# Shaping a nanobody against a bacterial ferredoxin domain

A phenylalanine sits between two glutamates on this target, a greasy ring with a negative charge on either side. The protein is a 2Fe-2S ferredoxin-type domain-containing protein from Pseudobdellovibrionaceae, and the sequence used here may be just one domain of it.

Target sequence: MNFSFEGYPDLKFKEGETILEFAIRNQIPLNHSCGGNATCGTCRVLVTSNLEHLPERNEVEKEISEDRSFSEFERLACQLNCGPNLTVKLPD

The binder was a 114-residue nanobody, numbered sequentially rather than by an antibody scheme.

Starting design: QVQLQESGGGLVQAGGSLRLSCAASGSVSHVDLWGWYRQAPGKQREFVAISNDRSSYYAGSVKGRFTISRDNAKNTVYLQMNSLEPEDTAVYYCNVNVDLPEYWGQGTQVTVSA

In silico complex, binder last:
Amino acid sequence: MNFSFEGYPDLKFKEGETILEFAIRNQIPLNHSCGGNATCGTCRVLVTSNLEHLPERNEVEKEISEDRSFSEFERLACQLNCGPNLTVKLPD
Amino acid sequence: QVQLQESGGGLVQAGGSLRLSCAASGSVSHVDLWGWYRQAPGKQREFVAISNDRSSYYAGSVKGRFTISRDNAKNTVYLQMNSLEPEDTAVYYCNVNVDLPEYWGQGTQVTVSA
């Protein structure tokens, strides 16, 4: 059971680490302008794995997602933890 | 185990259209998420489109020109490619991303001539 960031193989996440923290630690060029406080919506990632077990958005992520018209494949990396069976990529 | 077969590639002039197919067989009792990727010579494989039963998402470079669609009764996904450009030349791969393992097809070549 693995977390995967497309284009950056063989990296391991830490327990409780957000996708944004994972990206910063591994020098993945994920946009982020709010320091992980989920106020700007710039840490968007595309989920390319099955959505069945993806955690529901929390209240902050819901507000930003509605404001920015995110599809169900788009999540905020600062509000989503790394976890098994989850694959993400940088948005184009 | 799921097996994927892409088809529909070929040579087409710029401005033309092609429709790719990807048929799934084997243990296909529930295939929910389909994707299309492509790889041009000397480049990394890149995302093209992803779809589930409710929605689709496209790479910016193909949005408005390509359409993913599905026939669940046939376990088949399609990629309609319109307004093709030479930059769309690549081997196109479909995948099905169930929990594990991830399944990929062998690819179909698309060549767009000027």

All structures and effects on binding here were computed, and none was tested experimentally. In each round, a script applied one or two swaps to the running best. Swaps always refer to the binder.

## CDR2 and its neighbors

Round 1 combined I50P and N52V in CDR2. Put simply, the pair made the binder stick less tightly in the prediction. Neither the starting design nor this variant settled into a reliable pose, so there were no contacts to explain the result. Both swaps were dropped.

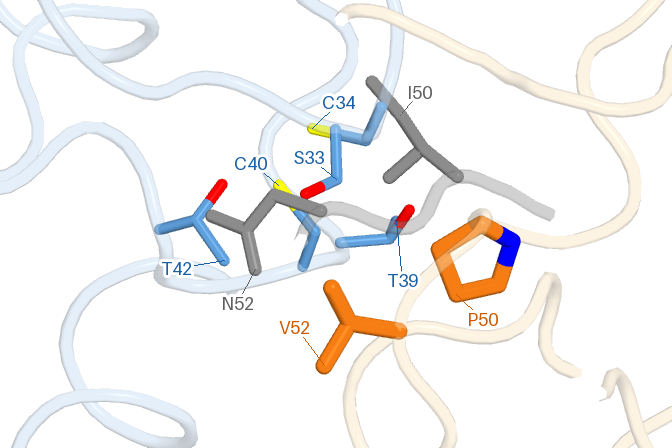
I50P and N52V near target S33, C34, T39, C40 and T42, with the old binder laid onto the new pose; in close-ups, old side chains are gray, new ones orange and target residues blue. Dashes in these pictures mark polar contacts in a single prediction; a bond that most other predictions lack is treated as absent in the text.

Round 2 tried D53S, also in CDR2. The modeled association was favored over the starting design, making this the running best. The binder now had a credible pose, although its new serine made no lasting contact. Removing a negative charge may have eased the loop's approach to an acidic surface, but the contacts did not show why it helped.

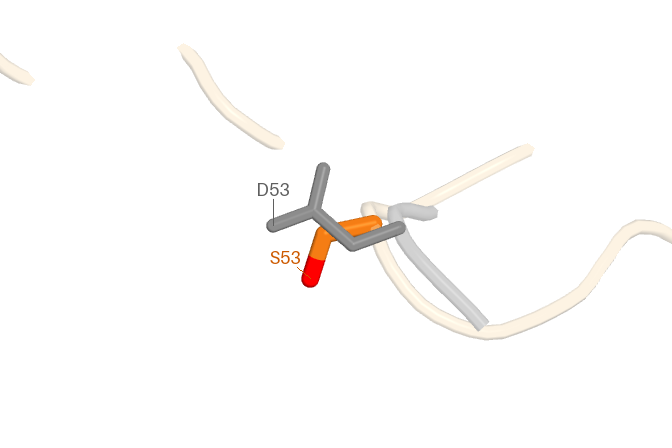
D53S, with no target residue close enough to be drawn.

Round 3 paired Y57A in CDR2 with D99Y in CDR3. This mutant was expected to bind far less avidly than the running best. Binder Y57 had hydrogen-bonded to target R44 and lain against target L46, F73 and E74, while binder D99 only grazed target N85. The variant had no dependable pose. Losing the well-packed ring was a plausible cause, though the two swaps could not be separated.

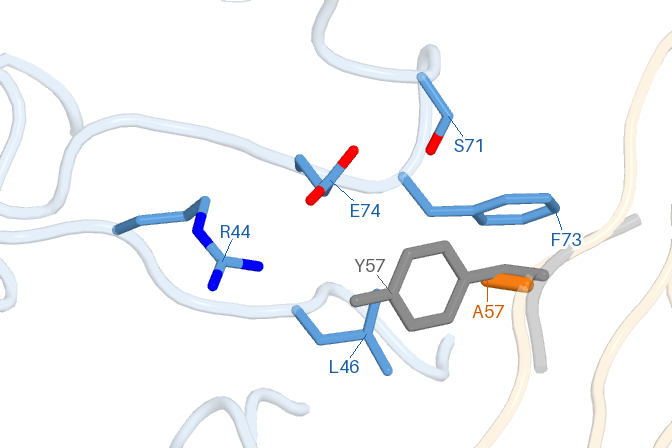
Y57A beside target R44, L46, F73 and E74.

Round 4 made the single CDR2 swap I50V. The variant was predicted to be a much weaker binder than the running best. The isoleucine had rested on target T48 and F73, and with valine the pose became uncertain. Valine is just one carbon smaller, which suggested that this hydrophobic contact needed the isoleucine's full reach.

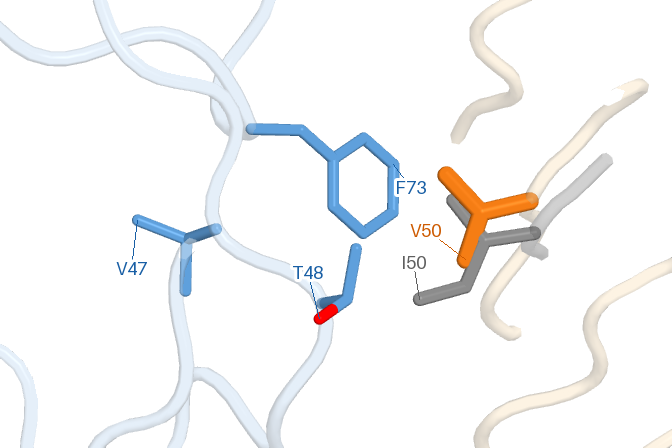
I50V beside target V47, T48 and F73.

Round 5 joined L33I in CDR1 with Y57H. The computed grip was far looser than before. Binder L33 had pressed against target S49 and F73, so both swaps altered side chains touching the same phenylalanine, and no reliable pose remained. Isoleucine branches closer to the backbone than leucine, and histidine is smaller and more polar than tyrosine. Either could have spoiled the fit.

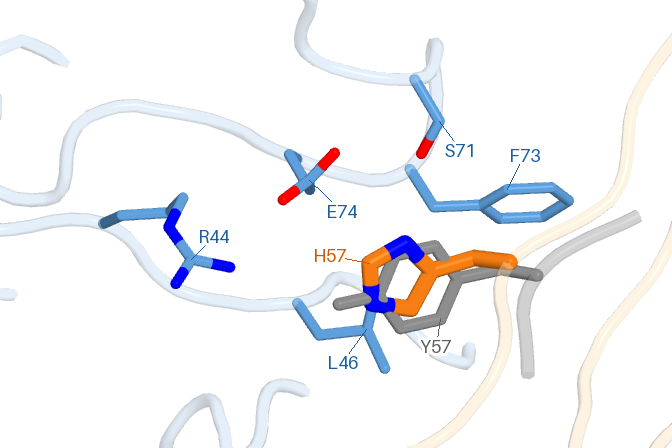
Y57H beside target R44, L46, F73 and E74.

Round 6 changed the end of CDR2 with Y58L and A59G. Together they made the binder stick more tightly in the model, and both were carried forward. Binder position 58 had no steady contact before or after, and position 59 still just brushed target D92. Farther away, binder D99 gained a hydrogen bond to target H53. The nanobody may have settled slightly differently, but neither swap could be credited alone.

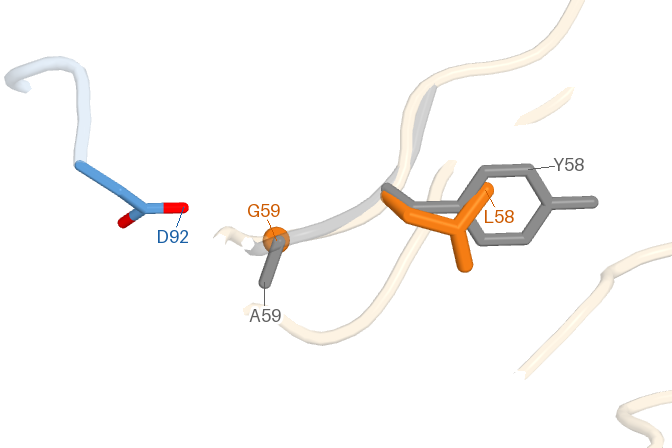
Y58L and A59G near target D92.

## CDR1 and the edge around target E72

Round 7 tested L33F. For this binder, the predicted association was disfavored relative to the running best. The phenylalanine kept the leucine's contacts with target S49 and F73 and also reached target T48 and N50. However, the hydrogen bonds from binder Y57 to target R44 and from binder D99 to target H53 disappeared. The larger ring seemed to gain local packing by disturbing the fit elsewhere.

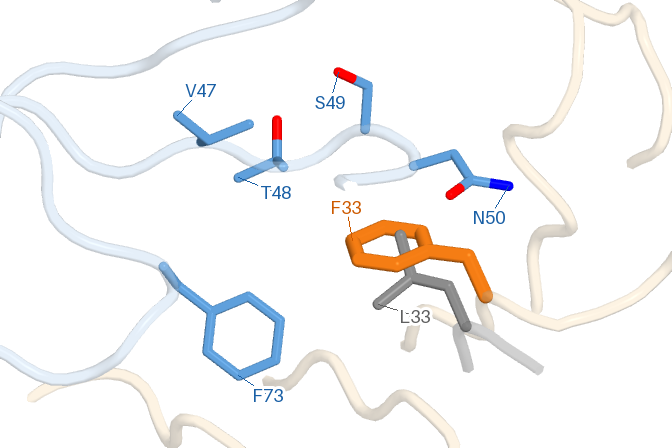
L33F among target T48, S49, N50 and F73.

Round 8 combined N52Q with N97Y in CDR3. The mutant was computed to bind much less avidly than the running best. Binder N52 had hydrogen-bonded to target E72 while leaning on target F73, and binder N97 had sat against target S49. No trustworthy pose survived. Glutamine's extra carbon could have carried the amide past its partner, but this pair could not establish which swap was responsible.

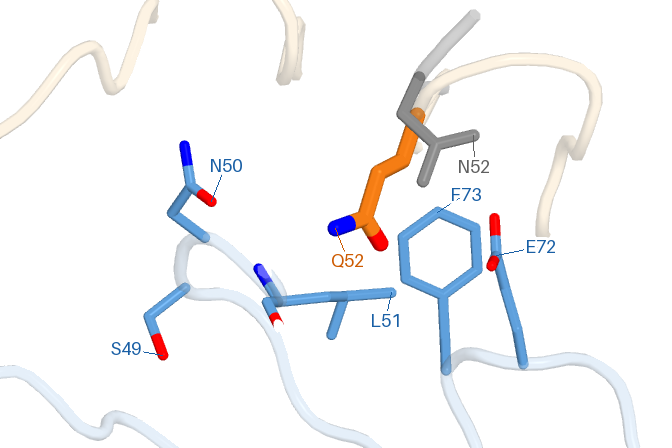
N52Q near target E72 and F73, with the variant laid onto the earlier design's pose.

Round 9 made the CDR2 swaps R54K and Y57A. This variant was modeled as a far weaker binder than the running best. Binder R54 had lain along target E72 and formed a salt bridge with it. Lysine preserved the charge, though not arginine's broad, flat tip, while alanine again stripped away the ring covering target L46, F73 and E74. As in round 3, the pose dissolved, adding to the suspicion around Y57A without isolating it.

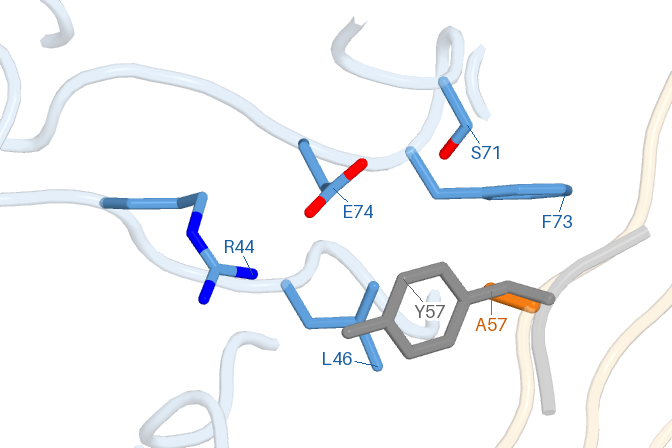
Y57A, here made alongside R54K, beside target R44, L46, F73 and E74.

Round 10 tried S55D in CDR2. The predicted grip was about as tight as before, and the running best stayed. The serine had hydrogen-bonded to target E72. The aspartate bonded to that residue's backbone and packed against target S71 and E72, while binder Y57 lost touch with target F73. The gains and losses apparently balanced.

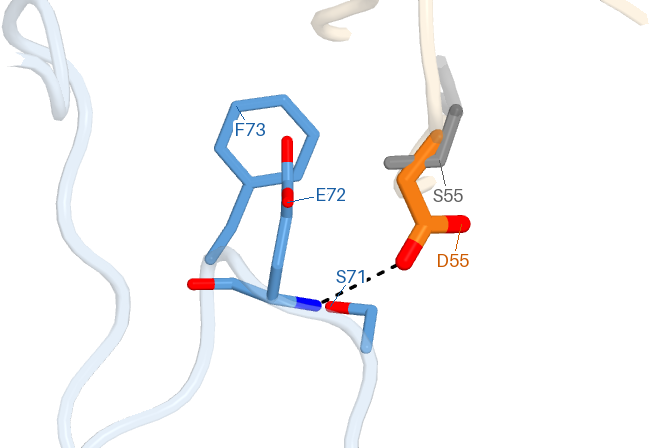
S55D beside target S71, E72 and F73.

Round 11 tested R54Y. In the prediction, this swap made the binder stick less tightly. Where the arginine had offered packing and a salt bridge to target E72, the tyrosine hardly reached it. A neutral ring was probably a poor substitute for a long, positive side chain beside this glutamate.

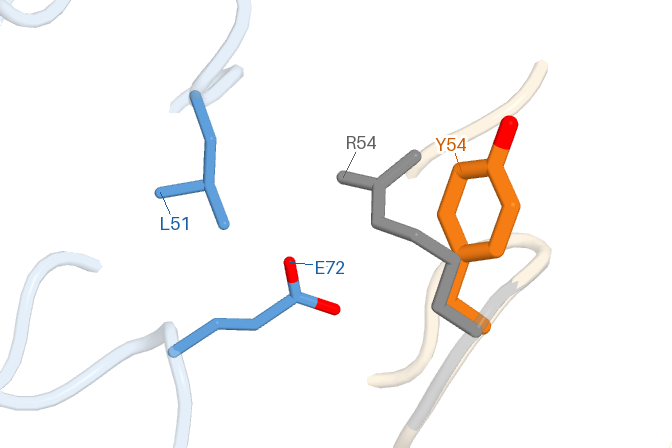
R54Y near target L51 and E72.

## CDR3 and the target loop from T48 to H53

Round 12 made the swap D99I. The computed association was disfavored relative to the running best. The aspartate had hydrogen-bonded to target H53, despite sitting near the like charge of target E52. Isoleucine removed that repulsion and packed against the histidine, but its side chain could not hydrogen-bond. The polar contact appeared to be worth more than the relief.

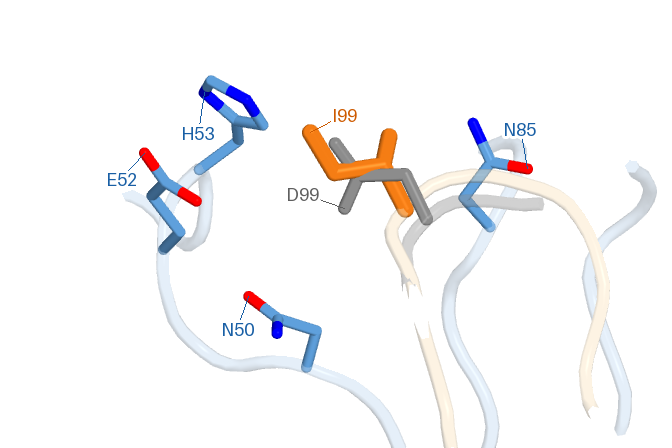
D99I near target N50, E52, H53 and N85.

Round 13 paired S51V in CDR2 with E102R in CDR3. The mutant was expected to bind more avidly than the running best, and took its place. Binder S51 had skimmed target F73, whereas the valine made no consistent contact. Binder E102 had lacked a steady partner, but the arginine formed a salt bridge with target E6 and hydrogen bonds to target T48, including its backbone. That made the charge reversal the likelier contributor, although it was never tested alone.

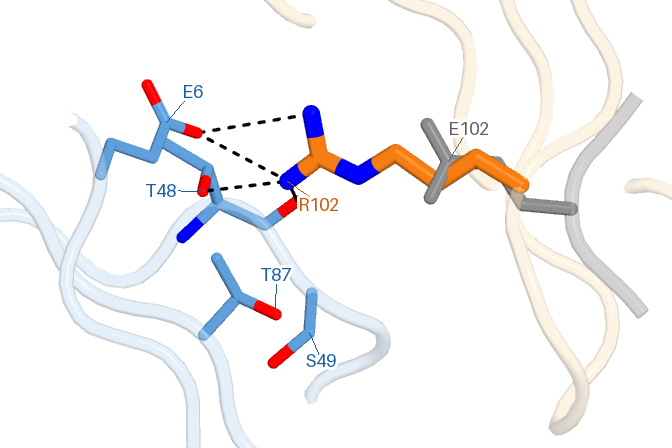
E102R near target E6, T48, S49 and T87.

Round 14 combined S55N and N97Y. The variant was predicted to be a much weaker binder than the running best. Binder S55 had supplied its hydrogen bond to target E72, and binder N97 lightly touched target S49 and N50. Both side chains grew, and the model no longer placed the nanobody with confidence, leaving no new contacts to assign the blame.

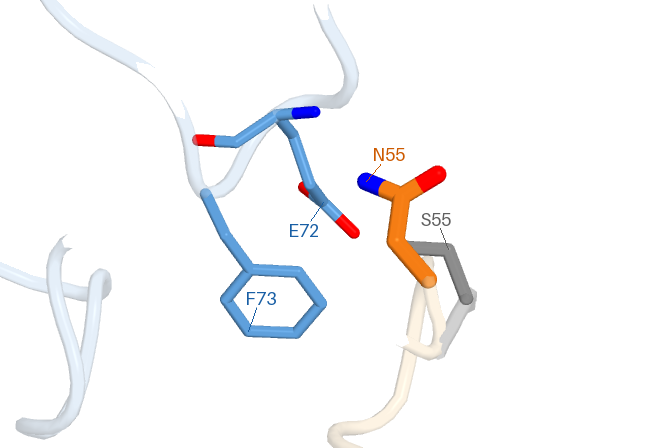
S55N near target E72 and F73, with the variant laid onto the earlier design's pose.

Round 15 brought together L33I and L58I. The modeled grip was looser than before. At binder position 33, isoleucine kept target S49 but traded target F73 for N50. Binder position 58 lost a faint contact with target D92, and binder R102 lost its bond to the backbone of target T48. Slipping off the phenylalanine may have mattered, though the second swap clouded that reading.

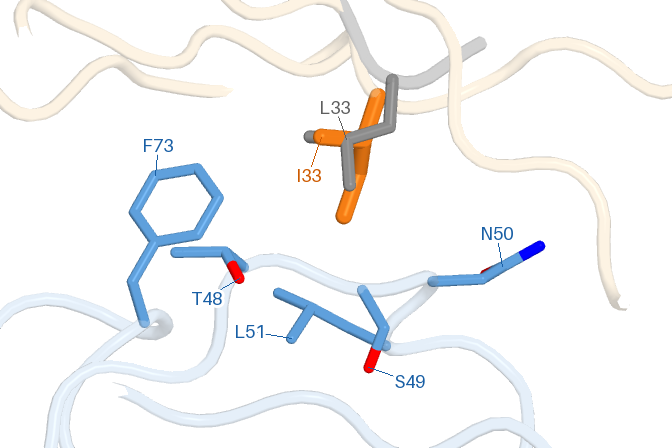
L33I among target T48, S49, N50 and F73.

## The aromatic patch and its rim

Round 16 tried Y57W with G59D. The pair made the binder stick far less tightly in the model. Tryptophan covered target L46, F73 and E74, just as tyrosine had. The aspartate gained a salt bridge to target K89 but lay close to the negative target D92, which glycine had merely brushed. Repulsion, the bulkier ring or the loss of glycine's flexibility could each have outweighed the new bridge.

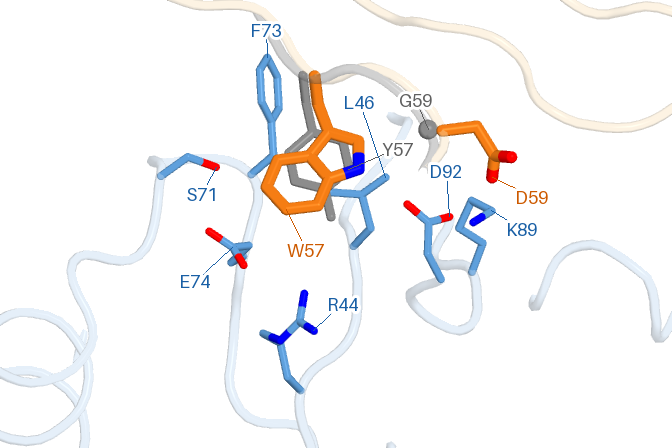
Y57W and G59D near target L46, F73, E74, K89 and D92.

Round 17 combined I50N and R54E. The predicted association was strongly disfavored relative to the running best, and no convincing pose remained. A polar amide replaced the isoleucine on target F73, and a negative charge replaced the arginine paired with target E72. Both changes ran against the local chemistry, in keeping with rounds 4 and 11.

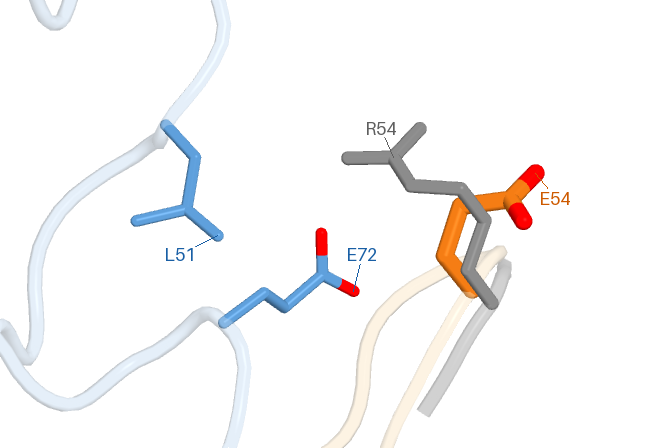
R54E near target L51 and E72, with the variant laid onto the earlier design's pose.

Round 18 tested Y57F. The mutant was expected to bind about as well as the running best, which was retained. Phenylalanine preserved the packing on target L46, F73 and E74 and added target S71. The tyrosine's earlier bond to target R44 was already absent at this stage, so the ring seemed to matter more than its hydroxyl.

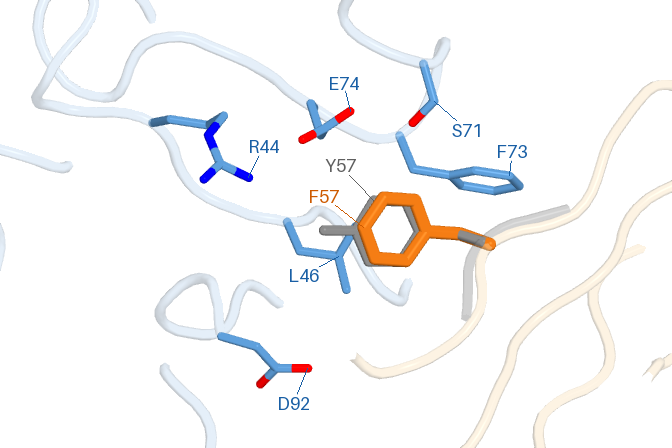
Y57F among target L46, S71, F73 and E74.

Round 19 made N97Y on its own. The variant was predicted to be a stronger binder than the running best, and it was kept. The tyrosine packed against target S49 and N50, which the asparagine had only grazed. Target N50 also gained packing and a hydrogen bond from binder D32, plus a bond from the backbone of binder D99, while binder R102 lost its bond to the backbone of target T48. The ring probably filled a gap and helped seat its neighbors.

This also recast round 14, which had started from the same design: its loss now pointed to S55N or to the combination. The tolerance for aspartate in round 10 argued against size alone as the cause.

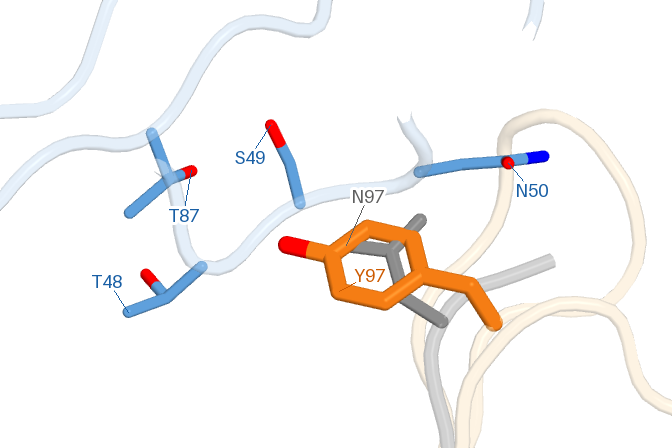
N97Y near target T48, S49, N50 and T87.

## The assembled interface

The round 19 design was the overall best, carrying S51V, D53S, Y58L, A59G, N97Y and E102R. Its predicted binding was far better than that of the start, with moderate confidence in the modeled interface.

Final design: QVQLQESGGGLVQAGGSLRLSCAASGSVSHVDLWGWYRQAPGKQREFVAIVNSRSSYLGGSVKGRFTISRDNAKNTVYLQMNSLEPEDTAVYYCNVYVDLPRYWGQGTQVTVSA

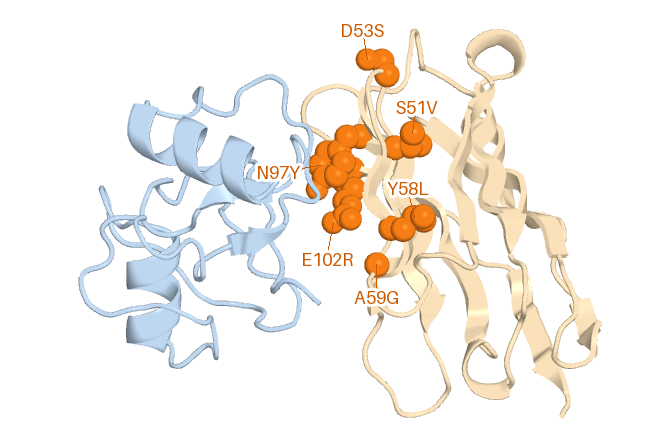
The final complex, with the target in pale blue, the binder in pale orange and side chains that differ from the start as orange spheres.

## What this target wants

The predictions favored close packing around target F73, with leucine at binder position 33, isoleucine at 50 and tyrosine or phenylalanine at 57. Beside that patch, target E72 was best served by a positive arginine at binder position 54, supported by hydrogen bonds from binder N52 and S55.

Along the target loop from S49 to H53, the models favored tyrosine at binder position 97 and a hydrogen-bonding aspartate at 99, with binder D32 engaging target N50. Arginine at binder position 102 arrived in a favorable pair but was not among the final design's main contacts. The untested framework contributed too: binder Y37 met target E6, binder F47 lay on target L46, T48 and K89, and the backbone of binder G60 bonded to target D92.

The predictions argued against shortening binder I50, enlarging binder L33, removing the positive charge at binder position 54 or making position 99 hydrophobic. They also preferred serine to aspartate at binder position 53, and every design without a tyrosine or phenylalanine at 57 fared poorly, though always alongside another swap. Above all, they favored added contacts that left the fit around target E72 and F73 intact.